The target is an antitoxin Xre/MbcA/ParS-like toxin-binding domain-containing protein from Gammaproteobacteria.

Target sequence: MNLMTDDQDRKVRLAAVKIFSNLCAEWSILPEQSFGLLGFAEVEELFAWQNGELDRVNNDKALEMLSHLMAIYKLLHQIFANQKQANAWLLKSNSGFNGDSALNVIQENGLNGGSVVRRYLEQQLG

Starting binder sequence: MDEEFERLIRRLENHKSSPRARGFGRFLRELLEQPLTGIVSPEDLQILLHAFAELRVREIEAA

Modelled complex:
Amino acid sequence: MNLMTDDQDRKVRLAAVKIFSNLCAEWSILPEQSFGLLGFAEVEELFAWQNGELDRVNNDKALEMLSHLMAIYKLLHQIFANQKQANAWLLKSNSGFNGDSALNVIQENGLNGGSVVRRYLEQQLG
Amino acid sequence: MDEEFERLIRRLENHKSSPRARGFGRFLRELLEQPLTGIVSPEDLQILLHAFAELRVREIEAA
């Protein structure tokens, strides 16, 4: 049983779709590169979710991942004065991740990957 | 911001025993003060941050 109404739950799920889609657009991440971030097995599942099939994602896990992605976005724009550099960083090969991109780290490690990348960026800010 | 949402943030920010809860509360406060302009509307931001706060409180206090 949800602690909120079905209408409130729908508003949360719709907001999640919007913010995820906007973050991917800002980072220039293609759907083929992003569907695994929320645990989808195929890009078609991401498209269905974005087109209104809101129950395709576990809401708690999606919200937790989104909190990491929003923190990462905020941190990147604090670290880099140049917005192009900030928005390009997630896709770049990084020696701190043994040559993998931060995007790859998140895709391969799920929520732990999001936490690892967030903490990495917090260290860069300090 | 509604009253319930503000209470949840304060509960996280002032958590007596979890530095992680306090850090998360500060993160939510920071996003309210410096929104991700162009990424999320103010209304959607508050909806999401309220949901984040509820999730985090549930996880910490159910443990």

All structures and binding effects described here are predicted by computation, and none has been measured.

Round 1 applies Phe24→Ile + Asp44→Thr + Ala51→Ser + Phe52→Trp to the starting binder, and predicted binding is greatly reduced. The binder adopts a different pose. Phe52, in its third helix, had rested on the target's Leu63, Leu66, Ser67 and Met70, whereas Trp52 and Ile24 both lie against target Met4. Ser51 hydrogen-bonds to target Gln8, and Thr44 lacks the salt bridge to target Lys18. Tryptophan may be too bulky for the original site, although its effect is not isolated.

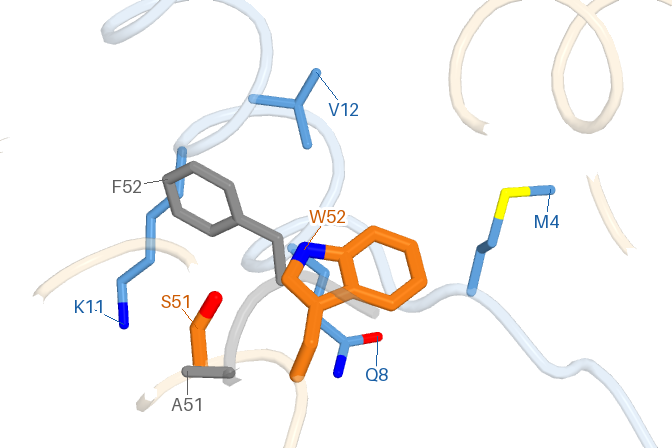
Phe52→Trp and Ala51→Ser near target Met4, Gln8, Lys11 and Val12, with the old binder laid onto the new pose (old side chains gray, new orange, target residues blue). Dashes in these pictures mark polar contacts in a single prediction; only those that persist from model to model count as bonds in the text.

In round 2, Phe27→Val + Leu31→Lys + Ile39→His + Leu49→Ser makes the binder far less likely to bind, by the model. No reliable pose emerges. In the starting design, Phe27 and Leu31 of the second helix cover target Ala71 and Lys74, while loop residue Ile39 sits among target Ile19, Leu23, Glu26 and Tyr73. Shrinking one of these nonpolar side chains and making two polar probably removes too much hydrophobic contact.

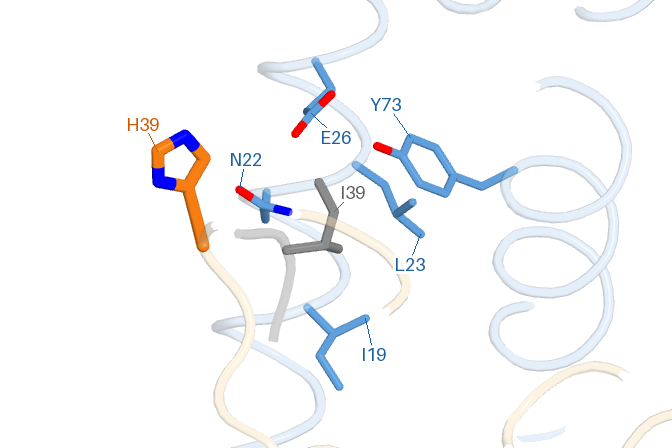
Ile39→His with target Ile19, Asn22, Leu23, Glu26 and Tyr73.

Round 3 tests Glu30→Asp + Leu36→Gly + Arg58→Lys, which the calculation strongly disfavors. Gly36 has no side chain to replace the leucine's packing on target Met70 and Tyr73, and it may loosen the loop. Asp30 and Lys58 keep their charges but lose the salt bridges to target Lys74 and Asp60, respectively, suggesting that reach and geometry matter as well as charge.

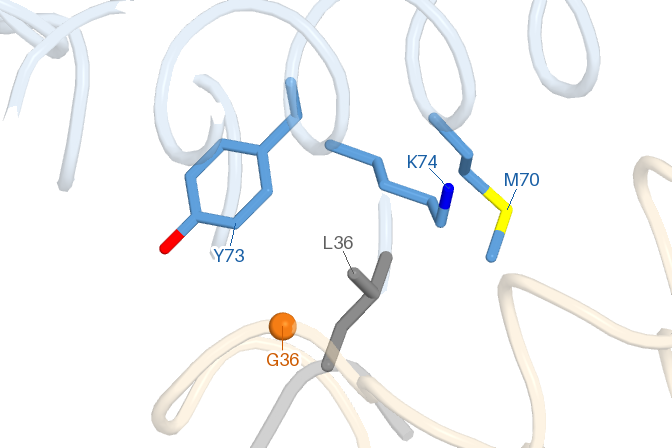
Leu36→Gly with target Met70, Tyr73 and Lys74.

The round 4 variant, Leu31→Arg + Phe52→Lys + Leu55→Tyr + Glu59→Tyr, is far inferior by the score. Arg31 puts a positive charge beside target Lys74, and Lys52 abandons the largely nonpolar patch around target Leu63. Neither tyrosine finds a lasting partner. The pose shifts, and the binder's Phe24, Phe27 and Glu30 lose their contacts too, plausibly because charges have replaced two hydrophobic supports.

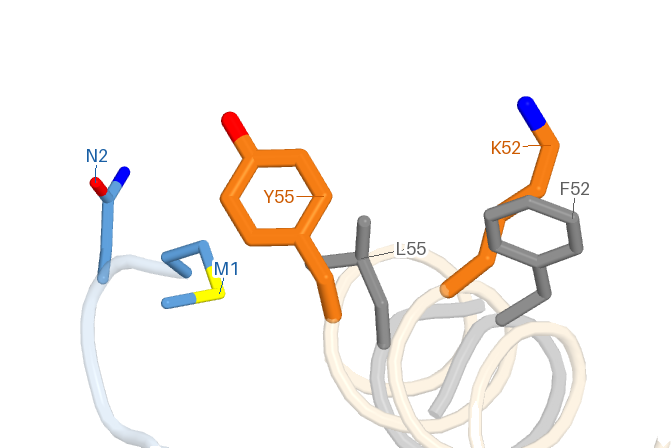
Phe52→Lys and Leu55→Tyr with target Met1 and Asn2, the old binder laid onto the new pose.

With His15→Ser + Leu36→Pro + Val40→Ala + Phe52→Leu in round 5, predicted binding is improved, and this variant becomes the working design. Leu52 retains target Leu63 and Ser67 but no longer reaches Leu66 or Met70. In the loop, Pro36 keeps contact with target Tyr73 and Ala40 with target Ile19, while position 15 stays off the interface. The binder's Asp44 and Ile47 gain packing, but Leu48 loses some and Arg58 loses its salt bridge. The contacts do not clearly explain the gain; proline may stiffen the loop, or smaller side chains may let the binder seat better.

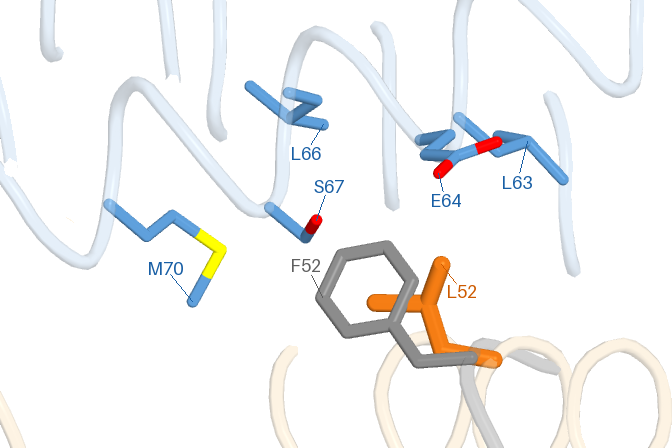
Phe52→Leu with target Leu63, Glu64, Leu66, Ser67 and Met70.

Round 6 adds Glu33→Arg + Gln34→Asp + Glu59→Gln and is expected to enhance affinity, so all three substitutions are carried forward. Gln34, in the loop, only grazed target Lys74, whereas Asp34 forms both a salt bridge and a backbone hydrogen bond with it. Gln59, late in the third helix, hydrogen-bonds to target Glu64, which an acidic side chain would tend to repel. Arg33 makes no persistent contact. The two new polar pairings are the likeliest sources of the gain.

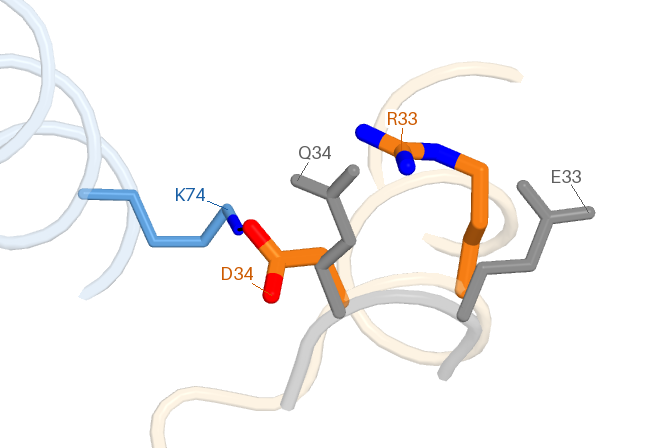
Gln34→Asp and Glu33→Arg with target Lys74.

In round 7, Glu30→Gln + Asp34→Trp + Ile39→Met + Leu49→Glu is heavily disfavored by the calculation, which cannot place the binder with confidence. The variant removes both acids that paired with target Lys74. It also swaps the branched Ile39, seated against target Asn22, Leu23, Glu26 and Tyr73, for a more flexible chain and puts a charge near target Met70. Any of these could contribute.

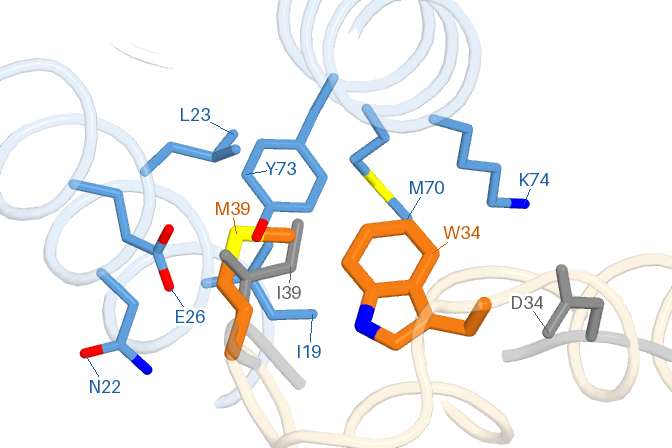
Ile39→Met and Asp34→Trp with target Ile19, Asn22, Leu23, Glu26, Met70, Tyr73 and Lys74.

Glu30→Ile + Ile39→Val + Leu45→Phe + Leu52→Glu, in round 8, is expected to reduce affinity sharply. Val39 preserves the isoleucine's contacts, and Phe45 adds packing on target Met70. Ile30, however, touches target Lys74 without a salt bridge. Glu52 hydrogen-bonds to the backbone of target Glu64 but brings a negative charge next to that acid and to the nonpolar Leu63. This poorly matched charge is a plausible cause.

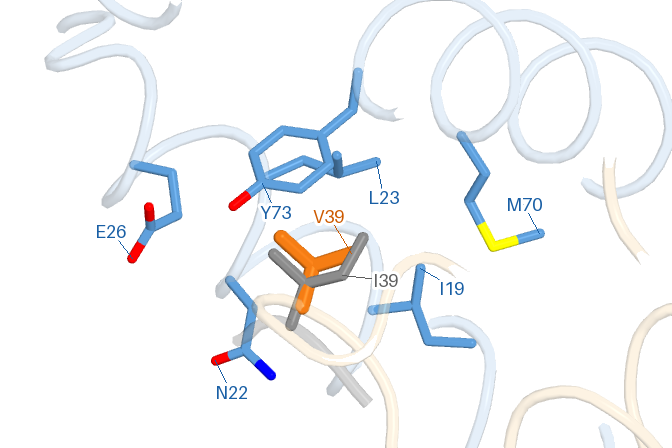
Ile39→Val with target Ile19, Asn22, Leu23, Glu26, Met70 and Tyr73.

Round 9 introduces Ala51→Gly + Glu54→Lys + Leu55→Lys, and predicted binding is essentially unchanged, so the working design stands. These third-helix positions had packed on the target's Val12, Leu3 and Asp60/Glu64, respectively, and their replacements make only glancing contact. Lys55 forms no salt bridge despite the nearby acids. This edge of the interface appears fairly tolerant.

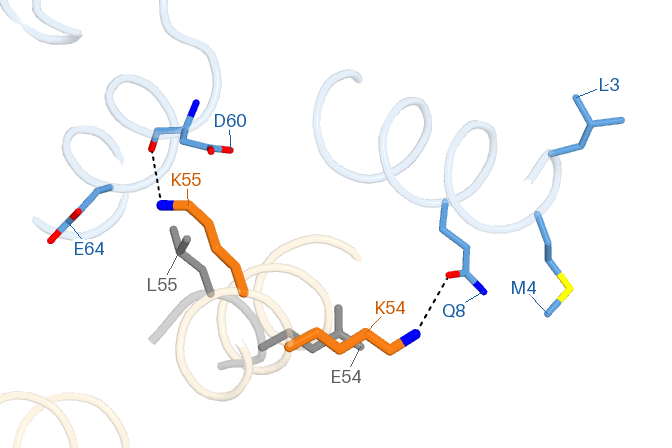
Leu55→Lys and Glu54→Lys with target Leu3, Met4, Gln8, Asp60 and Glu64.

The round 10 variant, Glu4→Pro + Asp44→Ser + Leu48→Phe + Leu49→Ile, is inferior by the score. Phe48 extends the leucine's packing on target Ile19, Leu66 and Met70 to Ala16, Leu63 and Ser67, but Ser44 gives up the salt bridge to target Lys18. Neither Pro4 nor Ile49 engages the target, though proline may disturb the binder's first helix. Broader packing at position 48 evidently does not offset the combined costs.

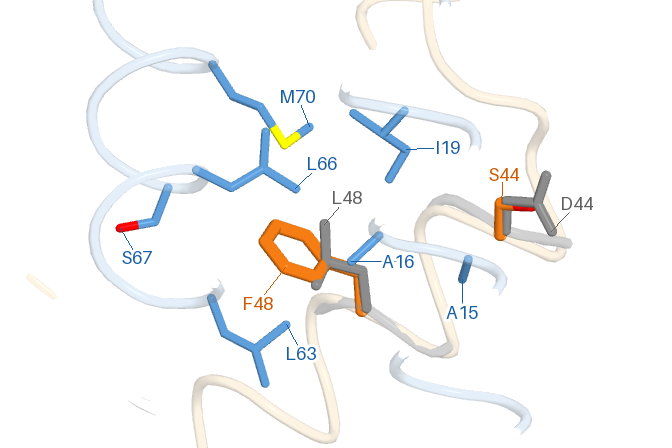
Leu48→Phe and Asp44→Ser with target Ala15, Ala16, Ile19, Leu63, Leu66, Ser67 and Met70.

In round 11, Phe24→Glu + Gly38→Lys + Leu49→Ala + Arg56→Phe makes the binder more likely to bind, by the model, and yields a new working design. In the second helix, Glu24 trades packing on target Ser67 for a salt bridge to target Arg118. Lys38 lies against target Glu26, a complementary charge, although no salt bridge is seen. Phe56 packs on target Glu64, which the arginine only brushed, and Ala49 gives up a marginal contact. The binder's Leu31 and Pro36 also gain packing on target Met70 and Lys74, respectively. The benefit may be shared among these changes.

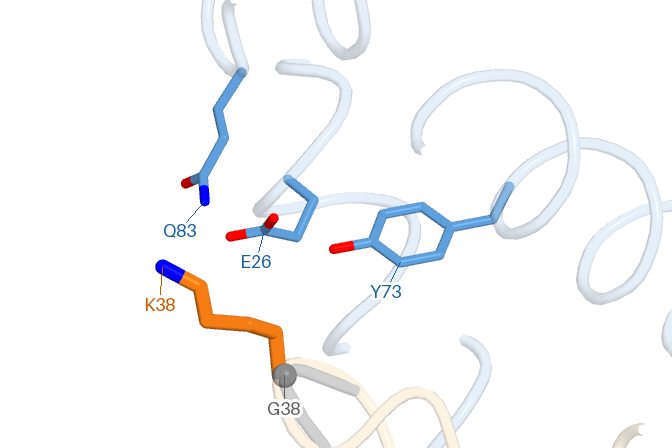
Gly38→Lys with target Glu26, Tyr73 and Gln83.

Round 12 tries Phe27→Asp + Lys38→Tyr + Ile47→Glu + Arg58→Tyr, and predicted binding is severely reduced, with no dependable pose. Phe27 had covered target Ser67, Met70 and Ala71, and Ile47 target Val12 and Ala15. Carboxylates are costly to bury against such surfaces, which probably accounts for much of the loss. The tyrosines also remove the positive charges facing target Glu26 and Asp60, the latter again salt-bridged to Arg58 in the working design.

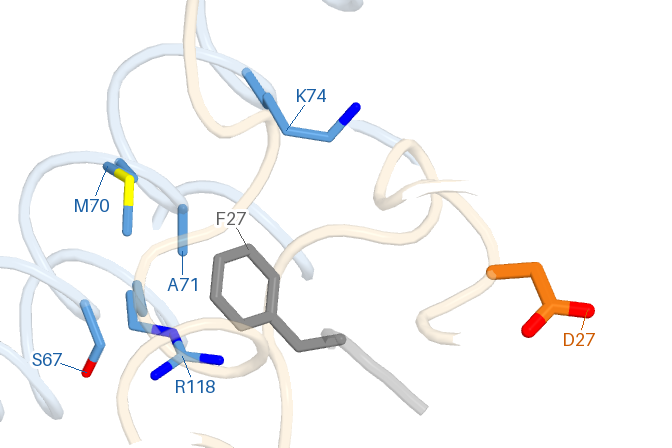
Phe27→Asp with target Ser67, Met70, Ala71, Lys74 and Arg118, the variant laid onto the earlier design's pose.

The calculation strongly disfavors Glu24→His + Pro36→Tyr + Lys38→Ile + Arg58→His in round 13. Tyr36 and Ile38 touch the same target residues as their predecessors, but the histidines lose the salt bridges to target Arg118 and Asp60. The binder's unchanged Asp34 also releases target Lys74, perhaps because the loop rearranges without its proline. Preserved packing seems unable to compensate for the lost charge pairs.

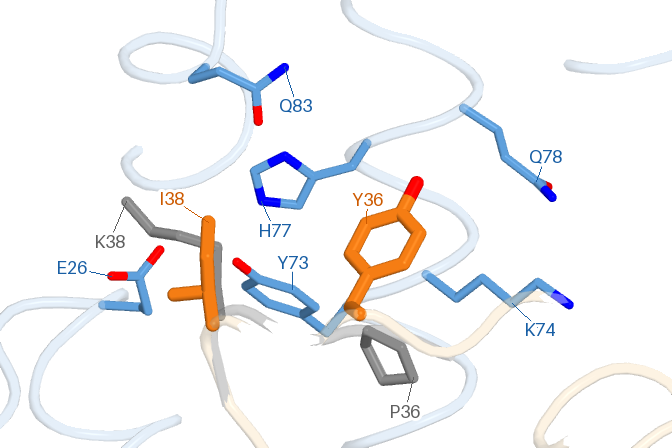
Pro36→Tyr and Lys38→Ile with target Glu26, Tyr73, Lys74, His77, Gln78 and Gln83.

For Glu30→Lys + Leu31→Ile + Ile47→Val in round 14, the score is about level, and the substitutions are not adopted. Ile31 still packs on target Met70 and Lys74, and Val47 keeps target Val12 and Ala15 while adding Lys11. Both positions thus seem to accept a similar aliphatic side chain. The charge reversal at 30 is tolerated, probably because Glu30 now hardly reaches target Lys74 and Asp34 supplies the pairing.

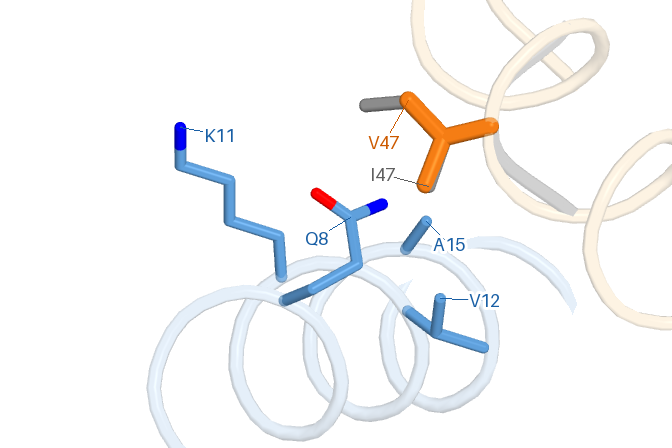
Ile47→Val with target Gln8, Lys11, Val12 and Ala15.

Round 15, Leu31→Glu + Asp44→Tyr + Arg58→Tyr, leaves the binder much less likely to bind, by the model. Glu31 forms a salt bridge to target Lys74 but gives up packing on Met70, and the binder's Asp34 and Pro36 lose their salt bridge and packing with that lysine. Tyr44 rests on target Ala15 and Lys18 without a charge pair, and Tyr58 leaves target Asp60. The new bridge appears to displace an existing one while others are lost outright.

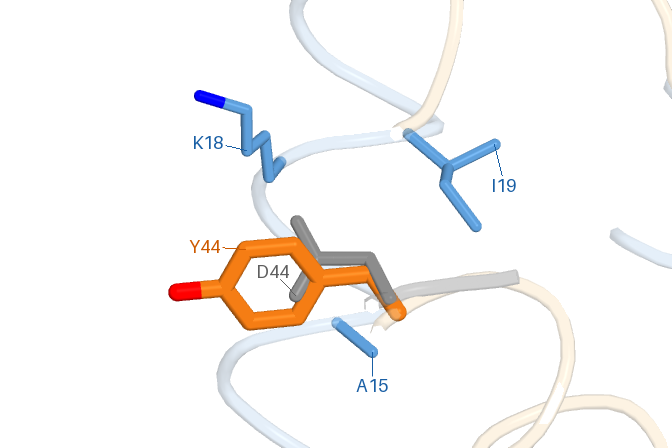
Asp44→Tyr with target Ala15, Lys18 and Ile19.

In round 16, Glu24→Leu + Phe27→Val + Glu30→Asp + Leu31→Phe is expected to reduce affinity. Val27 keeps target Ala71 and touches Arg118 but withdraws from Ser67 and Met70. The larger Phe31 spreads over target Ser67, Met70, Ala71 and Lys74, and Asp30 pairs with that lysine. This may partly compensate, but Leu24 cannot form the salt bridge to target Arg118, and the binder's Pro36 and Gln59 lose target Tyr73 and Glu64.

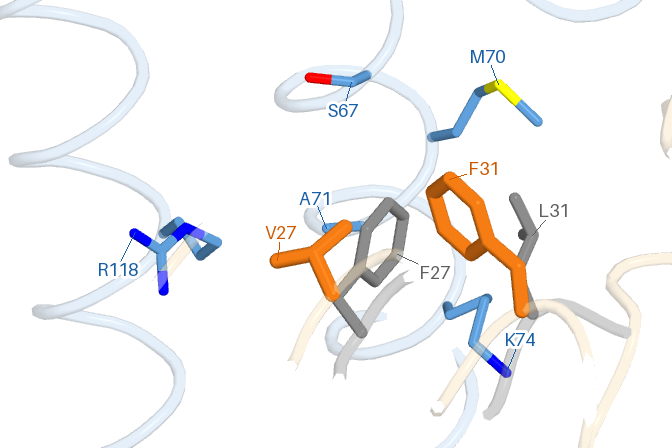
Phe27→Val and Leu31→Phe with target Ser67, Met70, Ala71, Lys74 and Arg118.

The round 17 variant, Pro36→Leu + Lys38→Arg + Ala40→Ser + Leu52→Met, is far inferior by the score and has no trustworthy pose. The earlier contacts explain this poorly, since the substitutions are mostly conservative and Leu36 was present in the starting binder. Changing three loop residues together may unsettle the loop, Ser40 puts a hydroxyl where alanine met target Ile19, and flexible Met52 may fit less well against target Leu63 and Ser67.

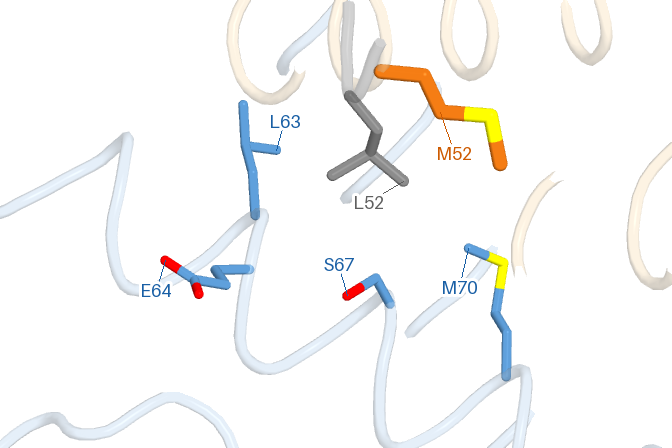
Leu52→Met with target Leu63, Glu64, Ser67 and Met70, the variant laid onto the earlier design's pose.

The best design overall is that of round 11, which combines the substitutions of rounds 5, 6 and 11. Its predicted binding is greatly improved over the start, and its interface is modelled with confidence.

Final binder sequence: MDEEFERLIRRLENSKSSPRARGEGRFLRELLRDPPTKIASPEDLQILAHALAELFVRQIEAA

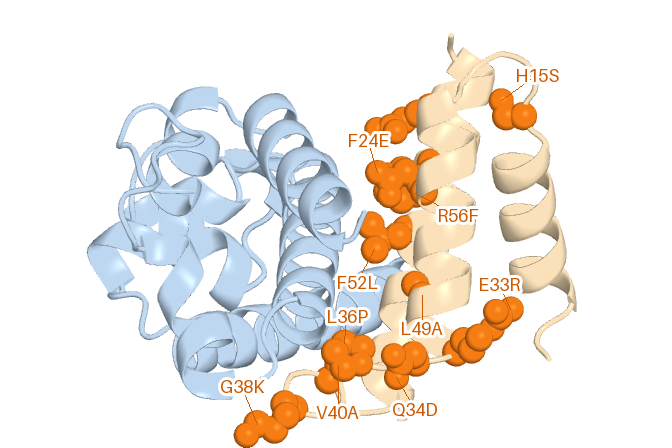
The whole final complex, with the target pale blue, the binder pale orange and side chains that differ from the start shown as orange spheres.

Because every round changes several residues, the preferences at individual positions remain inferences. For this target, the predictions favor a nonpolar core. The binder's Phe27 and an aliphatic residue at 31 cover the target's Ser67, Met70, Ala71 and Lys74. In the third helix, Ile or Val at 47 meets target Val12 and Ala15, Leu48 meets target Ile19, Leu66 and Met70, and Leu52 meets target Leu63 and Ser67. The loop does best with Pro36 against target Tyr73, Ile39 against target Asn22, Leu23 and Tyr73, and Ala40 against target Ile19.

Around this core, the predictions favor complementary polar groups: binder acids at 24, 34 and 44 for target Arg118, Lys74 and Lys18, and binder Arg58 and Lys38 for target Asp60 and Glu26. Target Glu64 is met by the binder's Arg20, Phe56 and Gln59. Binder positions 30, 51, 54 and 55 appear more permissive. The calculations disfavor variants that place a charge at 27, 31, 47 or 52, replace Ile39, or give up several salt bridges, even when they gain contacts elsewhere.